# A helical minibinder against a Spiroplasma DNA repair protein

The site on this Spiroplasma DNA repair protein posed a problem of mixed chemistry. Aromatic rings and methionines lay among charged and polar groups, so a 93-residue minibinder had to cover greasy surface without stranding charges away from water. All structures were computed, and each verdict on binding is a prediction from a modeled interface rather than a measurement.

Target sequence: MKVIFHIDMNSFFASCHQVANPHLQGKPLVVANSSRRAVVTTANYEARQLGINSSMPLYKAKEICHHLEIVKQDFDLYVDFAQKLFDFNW

Starting binder: HMSKKELARKAFRTLVIIAMVYNMAKQAETEEAKEVYEEEIEQLKKRLRELVRELKRMAGDDDDDDADFLLLGNPENYKAFLQFMEFLKRLAQ

The predicted pose of the binder on its target:
């Protein structure tokens, strides 16, 4: 259980999306939260090479790369992966 | 209309999500990002309170004393997390 508190969320979220949708591999990709002031949660390698970083406001990332692949945070997906990896007793 | 087991599962998943977002807030590189994550945590806590209230109603558990304890905003408290998980399991049976 302590593993949840120590997961590197930047690596985990993007990996979940790329496993679920392999067509996202090799493209500039960000995971963004769904709030009114959306920020980049994770930027993959290709996006980081363009100067897009975590914590960056989403609107700035879009200005840097008009063809940026943007996926919204999908916590149901992340919890499903975490349950399989960490064997929560539910 | 959800069963007690489905409600308890959703409540547990919401608690896990709160822990994930709390971790993101701790790692946020800007104050703006931290504020966004903290706002999301507050919305998730509100959702968790609603789920637990409904689960208690369905389970016949009208003891309100546990609700404030179970809605703690500190996901680093591993002991409280485990107690909440066991509480949800009990209600879902």
């Amino acid at each position: 259980m302590k593993v949840i508190f120590h997961i590197d969320m930047n690596s985990f979220f993007a990996s979940c999306h790329q496993v679920a949708n392999p067509h996202l591999q090799g493209k500039p990709l960000v995971v963004a939260n769904s709030s009114r002031r959306a920020v980049v949660t994770t930027a993959n390698y290709e996006a980081r090479q363009l100067g897009i970083n975590s914590s960056m406001p989403l609107y700035k990332a879009k200005e840097i790369c008009h063809h940026l692949e943007i996926v919204k945070q999908d916590f149901d997906l992340y919890v499903d992966f975490a349950q399989k990896l960490f064997d929560f007793n539910w | 209309h959800m069963s007690k087991k489905e409600l308890a599962r959703k409540a547990f998943r919401t608690l896990v999500i709160i822990a994930m977002v709390y971790n993101m807030a701790k790692q946020a590189e800007t104050e703006e990002a931290k504020e966004v994550y903290e706002e999301e945590i507050e919305q998730l806590k509100k959702r968790l309170r609603e789920l637990v209230r409904e689960l208690k109603r369905m389970a016949g558990d009208d003891d309100d004393d546990d609700a404030d304890f179970l809605l703690l905003g500190n996901p680093e408290n591993y002991k409280a997390f485990l107690q909440f998980m066991e509480f949800l399991k009990r209600l879902a049976q």

Every edit was made in the binder, on the best design so far.

## Helices 1 and 2 and the flanking helix 4

Step 1 changed arginine 13 to valine and glutamine 27 to asparagine, and was predicted to be tolerated, with no gain to carry forward. Arg13 had formed salt bridges with target Asp76 and Asp80. Valine instead packed against target Val79, Ala82, Gln83 and Phe86 as the binder shifted, perhaps compensating for the lost charge pairs. Position 27 went from marginal contact to nothing consistent.

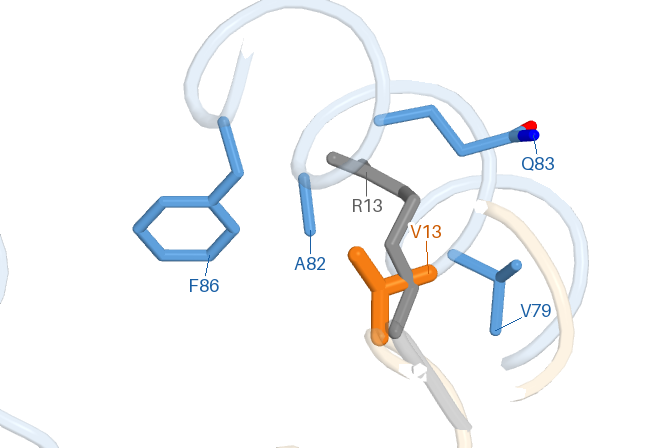
Arginine 13 to valine near target Val79, Ala82, Gln83 and Phe86, with the old side chain gray and overlaid on the new pose, the new one orange and target residues blue. Dashes in these pictures mark polar contacts in a single prediction; only those that persist from model to model count as bonds in the text.

In step 2, glutamate 40 to arginine was predicted to impair binding. Glu40, on helix 2, had hydrogen-bonded to target Gln73, and the variant could not be placed reliably. Arginine is longer and cannot accept that bond with its side chain, which may explain the decline.

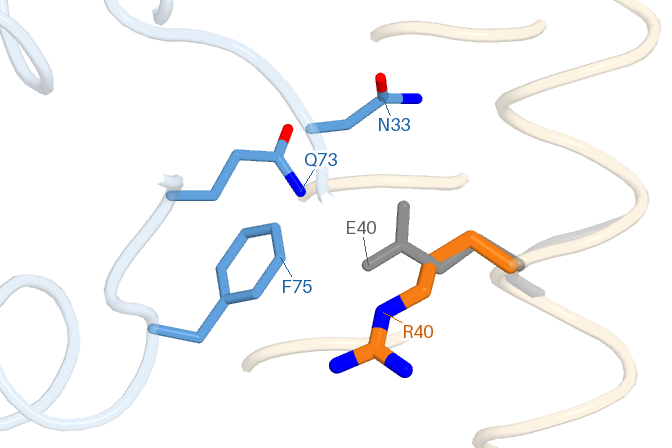
Glutamate 40 to arginine, overlaid on the earlier pose near target Asn33, Gln73 and Phe75.

Step 3 paired glutamate 40 to leucine with tyrosine 78 to asparagine, and scored below the best design so far. Leucine could not hydrogen-bond to target Gln73, while asparagine lacked the ring that had lain against target Met1, Lys2 and Phe5. The pose was uncertain, and either loss could have mattered.

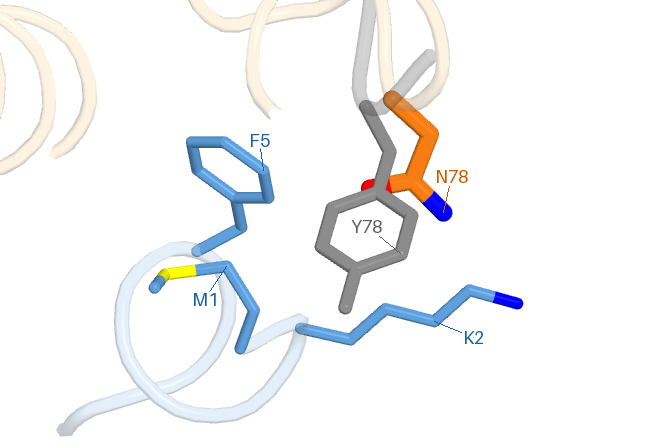
Tyrosine 78 to asparagine, overlaid on the earlier pose beside target Met1, Lys2 and Phe5.

With methionine 20 to glutamate and glutamate 35 to alanine in step 4, predicted affinity decreased. Met20 had nestled among target Met9, Phe75, Tyr78 and Val79, and Glu35 had paired with target Arg37. No dependable pose emerged. Burying a charge and removing a salt bridge were both plausible costs.

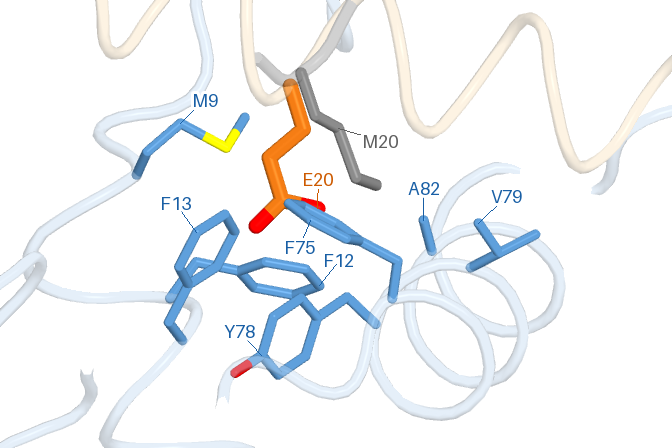
Methionine 20 to glutamate, overlaid on the earlier pose among target Met9, Phe75, Tyr78 and Val79.

## Around the target's terminal tryptophan

Step 5, alanine 8 to lysine with lysine 89 to leucine, left predicted affinity about level and was set aside. Both original residues had touched target Trp90, from helices 1 and 4 respectively. Both replacements offered hydrocarbon that might suit an indole ring, but the model was too uncertain to show this.

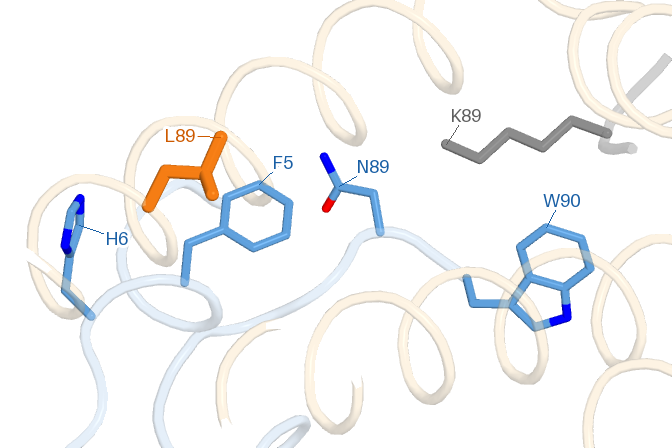
Lysine 89 to leucine, overlaid on the earlier pose near target Asn89 and Trp90.

Tyrosine 37 to arginine and lysine 89 to asparagine, in step 6, were together predicted to be damaging. Tyr37 had rested on Val39 in a target loop, a nonpolar contact less suited to a charged group. Asparagine shortened the side chain that had reached target Trp90. The new arrangement remained unresolved.

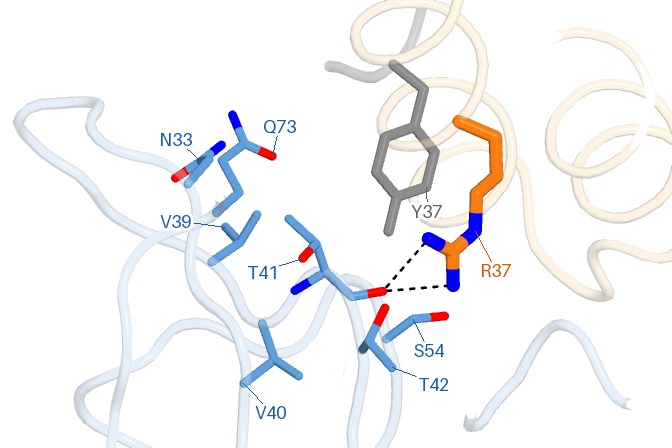
Tyrosine 37 to arginine near target Val39, Val40 and Thr41.

Step 7 made lysine 89 to asparagine alone, which was predicted to be tolerated but was not retained. Although the pose was again unreliable, lysine's packing on target Trp90 seemed dispensable. This pointed to the Tyr37 edit as the likelier cause of the previous decline.

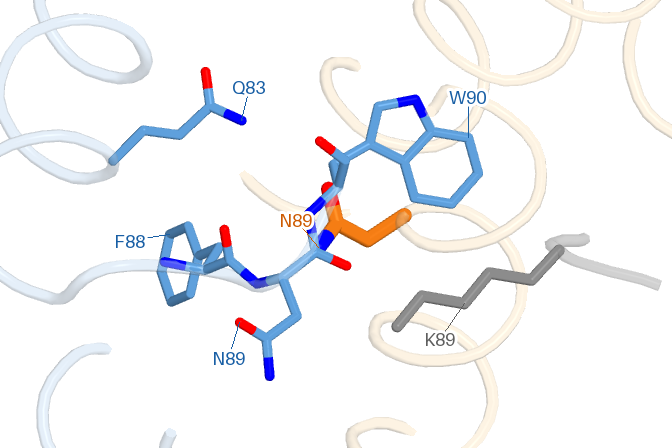
Lysine 89 to asparagine, overlaid on the earlier pose near target Phe88, Asn89 and Trp90.

Step 8 changed lysine 5 to glutamate. Predicted affinity increased, and this became the best design so far. Both side chains only grazed target Trp90, so the contacts did not explain the gain. An acid near the start of a helix can stabilize it, and this one also relieved a lysine- and arginine-rich stretch, but any such benefit was conjecture.

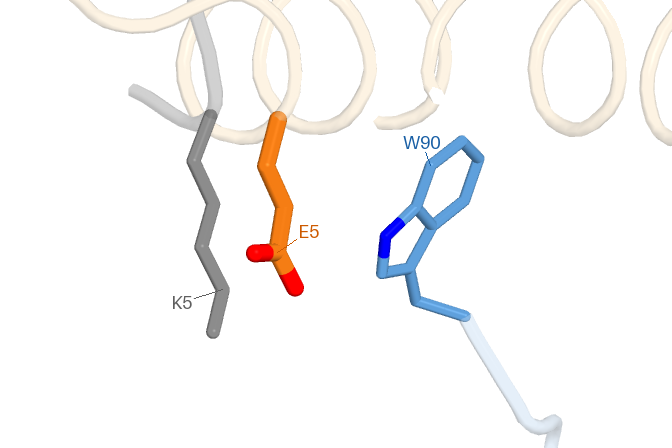
Lysine 5 to glutamate beside target Trp90.

## The nonpolar faces of helices 1 and 4

In step 9, methionine 20 to valine plus phenylalanine 81 to tryptophan was predicted to impair binding. Met20 had reached target Met9, Phe13, Phe75, Tyr78 and Val79, while Phe81 had covered target Met1 and Phe5. Valine may have been too short or tryptophan too bulky, but no trustworthy pose showed which.

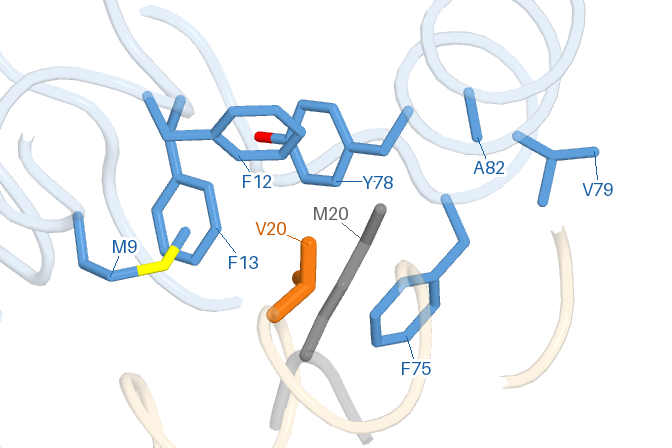
Methionine 20 to valine among target Met9, Phe13, Phe75, Tyr78 and Val79.

Tyrosine 78 to phenylalanine scored below the best design so far in step 10. The edit removed only the hydroxyl from the ring lying against target Met1, Lys2 and Phe5, yet the binder's placement became doubtful. The hydroxyl probably contributed something that those packing contacts did not reveal.

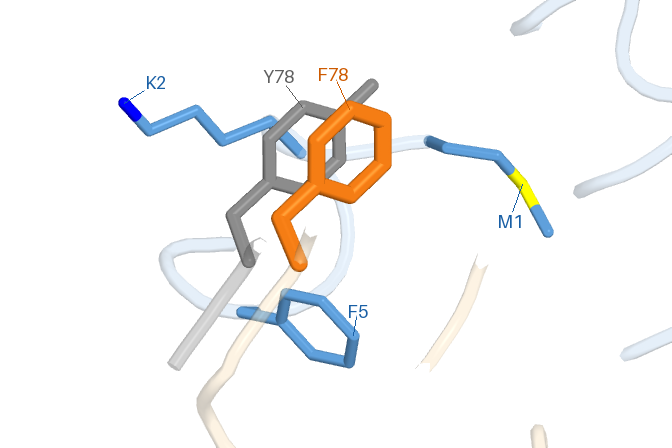
Tyrosine 78 to phenylalanine beside target Met1, Lys2 and Phe5.

Step 11 combined alanine 8 to methionine with arginine 9 to valine and was predicted to be damaging. Both positions had packed on target Trp90, and the variant's contacts could not be established. Arginine can lie along an indole ring, whereas valine has little reach and suits helices less well.

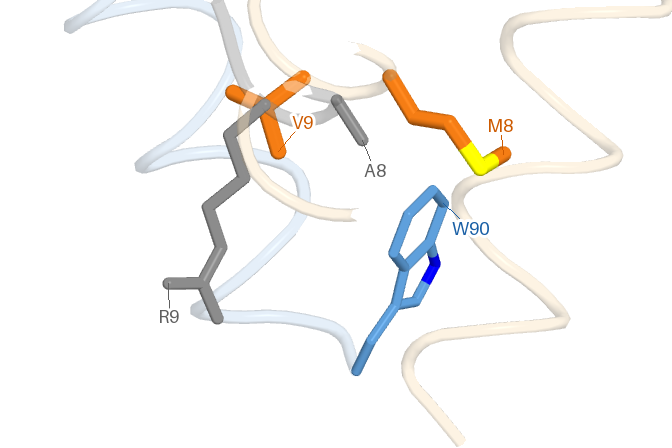
Alanine 8 to methionine and arginine 9 to valine near target Trp90.

Alanine 8 to methionine returned in step 12 with phenylalanine 81 to valine, a pair predicted to be neutral and not carried forward. Met8 only brushed target Trp90, and Val81 gave up the packing on target Met1 and Phe5. Binder Val16 gained contact with target Trp90 while other contacts faded. The result cast suspicion on the Arg9 edit in step 11, without isolating it.

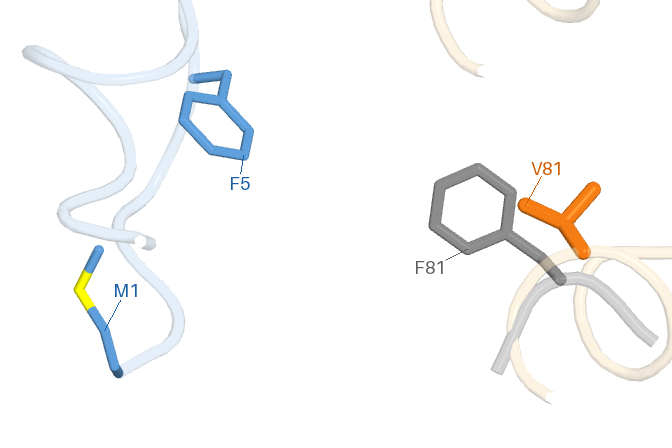
Phenylalanine 81 to valine near target Met1 and Phe5.

For step 13, alanine 8 to glutamate and isoleucine 17 to alanine, predicted affinity decreased sharply. Ile17 had packed against target Phe75 and Val79, which a lone methyl would struggle to cover, and Glu8 put an acid where alanine had met target Trp90. Position 8 had accepted larger residues in other pairs, making Ile17 the stronger suspect, though there was no credible pose to check.

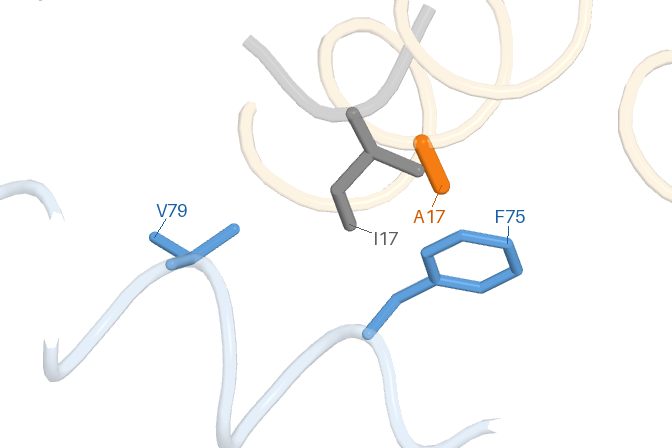
Isoleucine 17 to alanine beside target Phe75 and Val79.

## The target's chain ends and central aromatic patch

Step 14, alanine 19 to valine with asparagine 23 to lysine, was predicted to be advantageous, and both edits were kept. Valine turned a glancing contact with target Phe5 into real packing. Lysine preserved asparagine's contact with target Met9, packed on that same Phe5 and hydrogen-bonded to its backbone. The extra hydrocarbon at both positions probably covered the ring better.

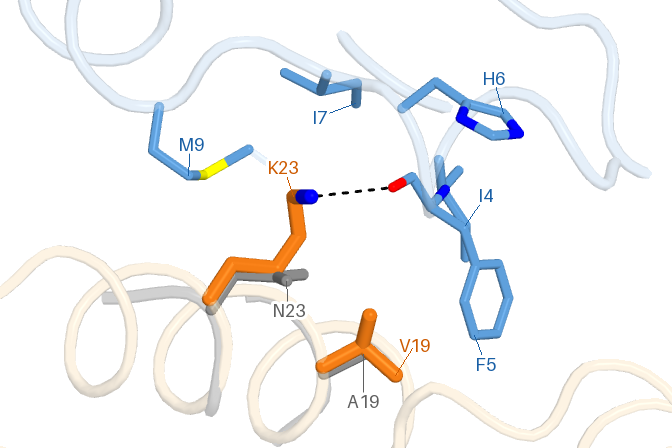
Asparagine 23 to lysine and alanine 19 to valine near target Phe5 and Met9.

Step 15 introduced glutamate 32 to leucine and methionine 85 to lysine. The pair scored above the best design so far and replaced it. Glu32 had lacked a lasting partner, whereas leucine packed on target Arg37, Val39 and Pro57. Lys85 lost methionine's contact with target Met1 but stayed against target Trp90 and hydrogen-bonded to the backbone of target Asn89. Binder Thr30 also engaged target Ser55, so the gain had several possible sources.

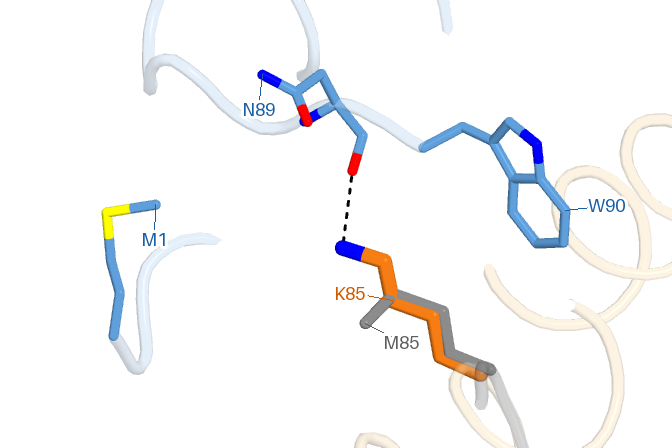
Methionine 85 to lysine near target Met1, Asn89 and Trp90.

Methionine 20 to phenylalanine and tyrosine 78 to proline, in step 16, were predicted to impair binding severely. Phe20 exchanged target Phe13, Tyr78 and Val79 for Met9 and Ala82. Pro78 lost tyrosine's packing on target Lys2 and its hydrogen bond to the backbone of target Met1. Farther away, binder Arg13 lost its salt bridge to target Asp80. A rigid ring in the core or a proline in helix 4 could have unsettled the fit.

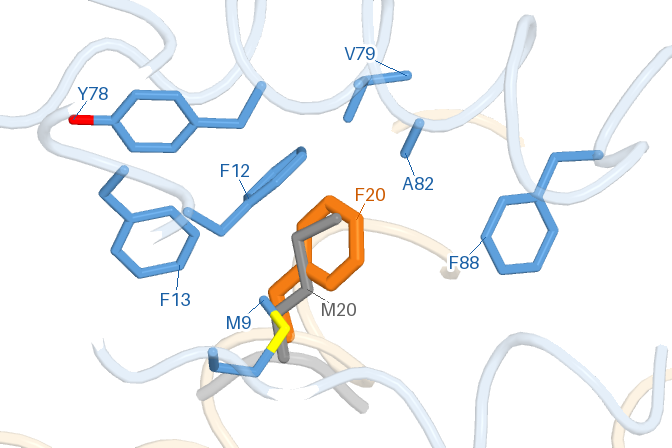
Methionine 20 to phenylalanine near target Met9, Phe13, Tyr78, Val79 and Ala82.

In step 17, valine 16 to isoleucine and leucine 44 to phenylalanine were predicted to improve binding, and both were carried forward. Ile16 kept valine's contacts with target Ile4, Val79 and Phe88 and added Gln83. Phe44 reached target Phe75, which leucine had not steadily touched. Binder Arg13 gained a hydrogen bond to target Gln83, while binder Met20 lost target Val79. Either enlargement may have filled spare room.

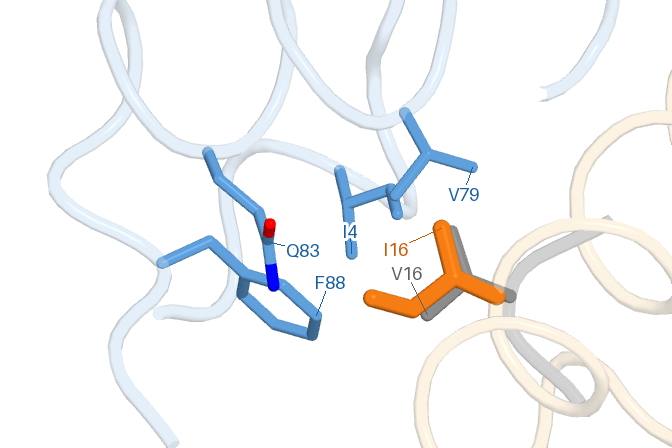
Valine 16 to isoleucine among target Ile4, Val79, Gln83 and Phe88.

Step 18, glutamate 76 to glycine with phenylalanine 87 to glutamine, left predicted affinity essentially unchanged and was not adopted. Glycine gave up most of the loop residue's packing on target Phe5, and position 87 had no regular target partner in either form. Both positions appeared peripheral.

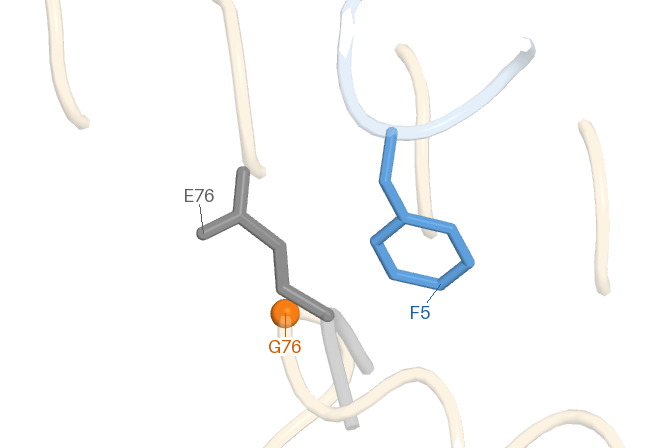
Glutamate 76 to glycine beside target Phe5.

Step 19 changed phenylalanine 12 to glutamine and alanine 67 to aspartate, and predicted affinity decreased. Gln12 still touched target Trp90 but lost target Phe88, and the hydrogen bonds from binder Glu5 and Lys89 to that tryptophan disappeared. Position 67, on helix 3, stayed clear of the target. The missing ring was the more direct explanation, although aspartate could have weakened its helix.

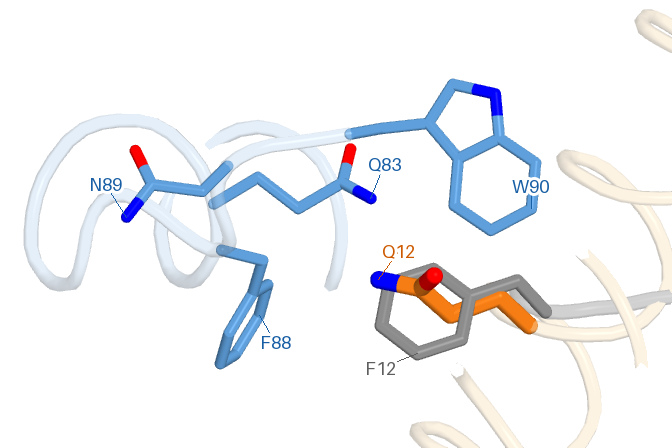
Phenylalanine 12 to glutamine near target Phe88 and Trp90.

## What this target wants from a binder

The best design overall came from step 17 and scored far above the start, with a confidently predicted interface. It carried Glu5, Ile16, Val19, Lys23, Leu32, Phe44 and Lys85 as its edited residues.

Final binder: HMSKEELARKAFRTLIIIVMVYKMAKQAETELAKEVYEEEIEQFKKRLRELVRELKRMAGDDDDDDADFLLLGNPENYKAFLQFKEFLKRLAQ

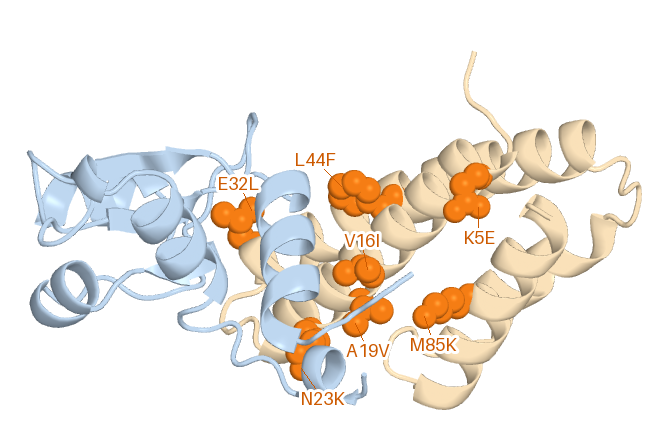
The whole final complex, with the target pale blue, the binder pale orange and side chains that differ from the start as orange spheres.

The predictions favored a nonpolar face on binder helix 1: an aromatic at 12 against target Phe88 and Trp90, branched aliphatics at 16 and 17 around target Val79, valine at 19 on target Phe5, and flexible methionine at 20 against target Phe13 and Tyr78. On helix 2, they favored leucine at 32 and aromatics at 37 and 44. Much of this evidence came from paired edits.

At the margins, they favored lysines at binder positions 23 and 85, able both to pack and to hydrogen-bond with target backbone. Single edits supported glutamate at 5, glutamate at 40 facing target Gln73, and tyrosine with its hydroxyl at 78. Binder positions 13, 76, 81, 87 and 89 appeared more forgiving.

The predictions argued against replacing binder Met20, Glu40 or Tyr78 with any residue tried. Less directly, they discouraged shrinking binder Ile17 or Arg9, or trading the rings at 12 and 37 for polar or charged groups.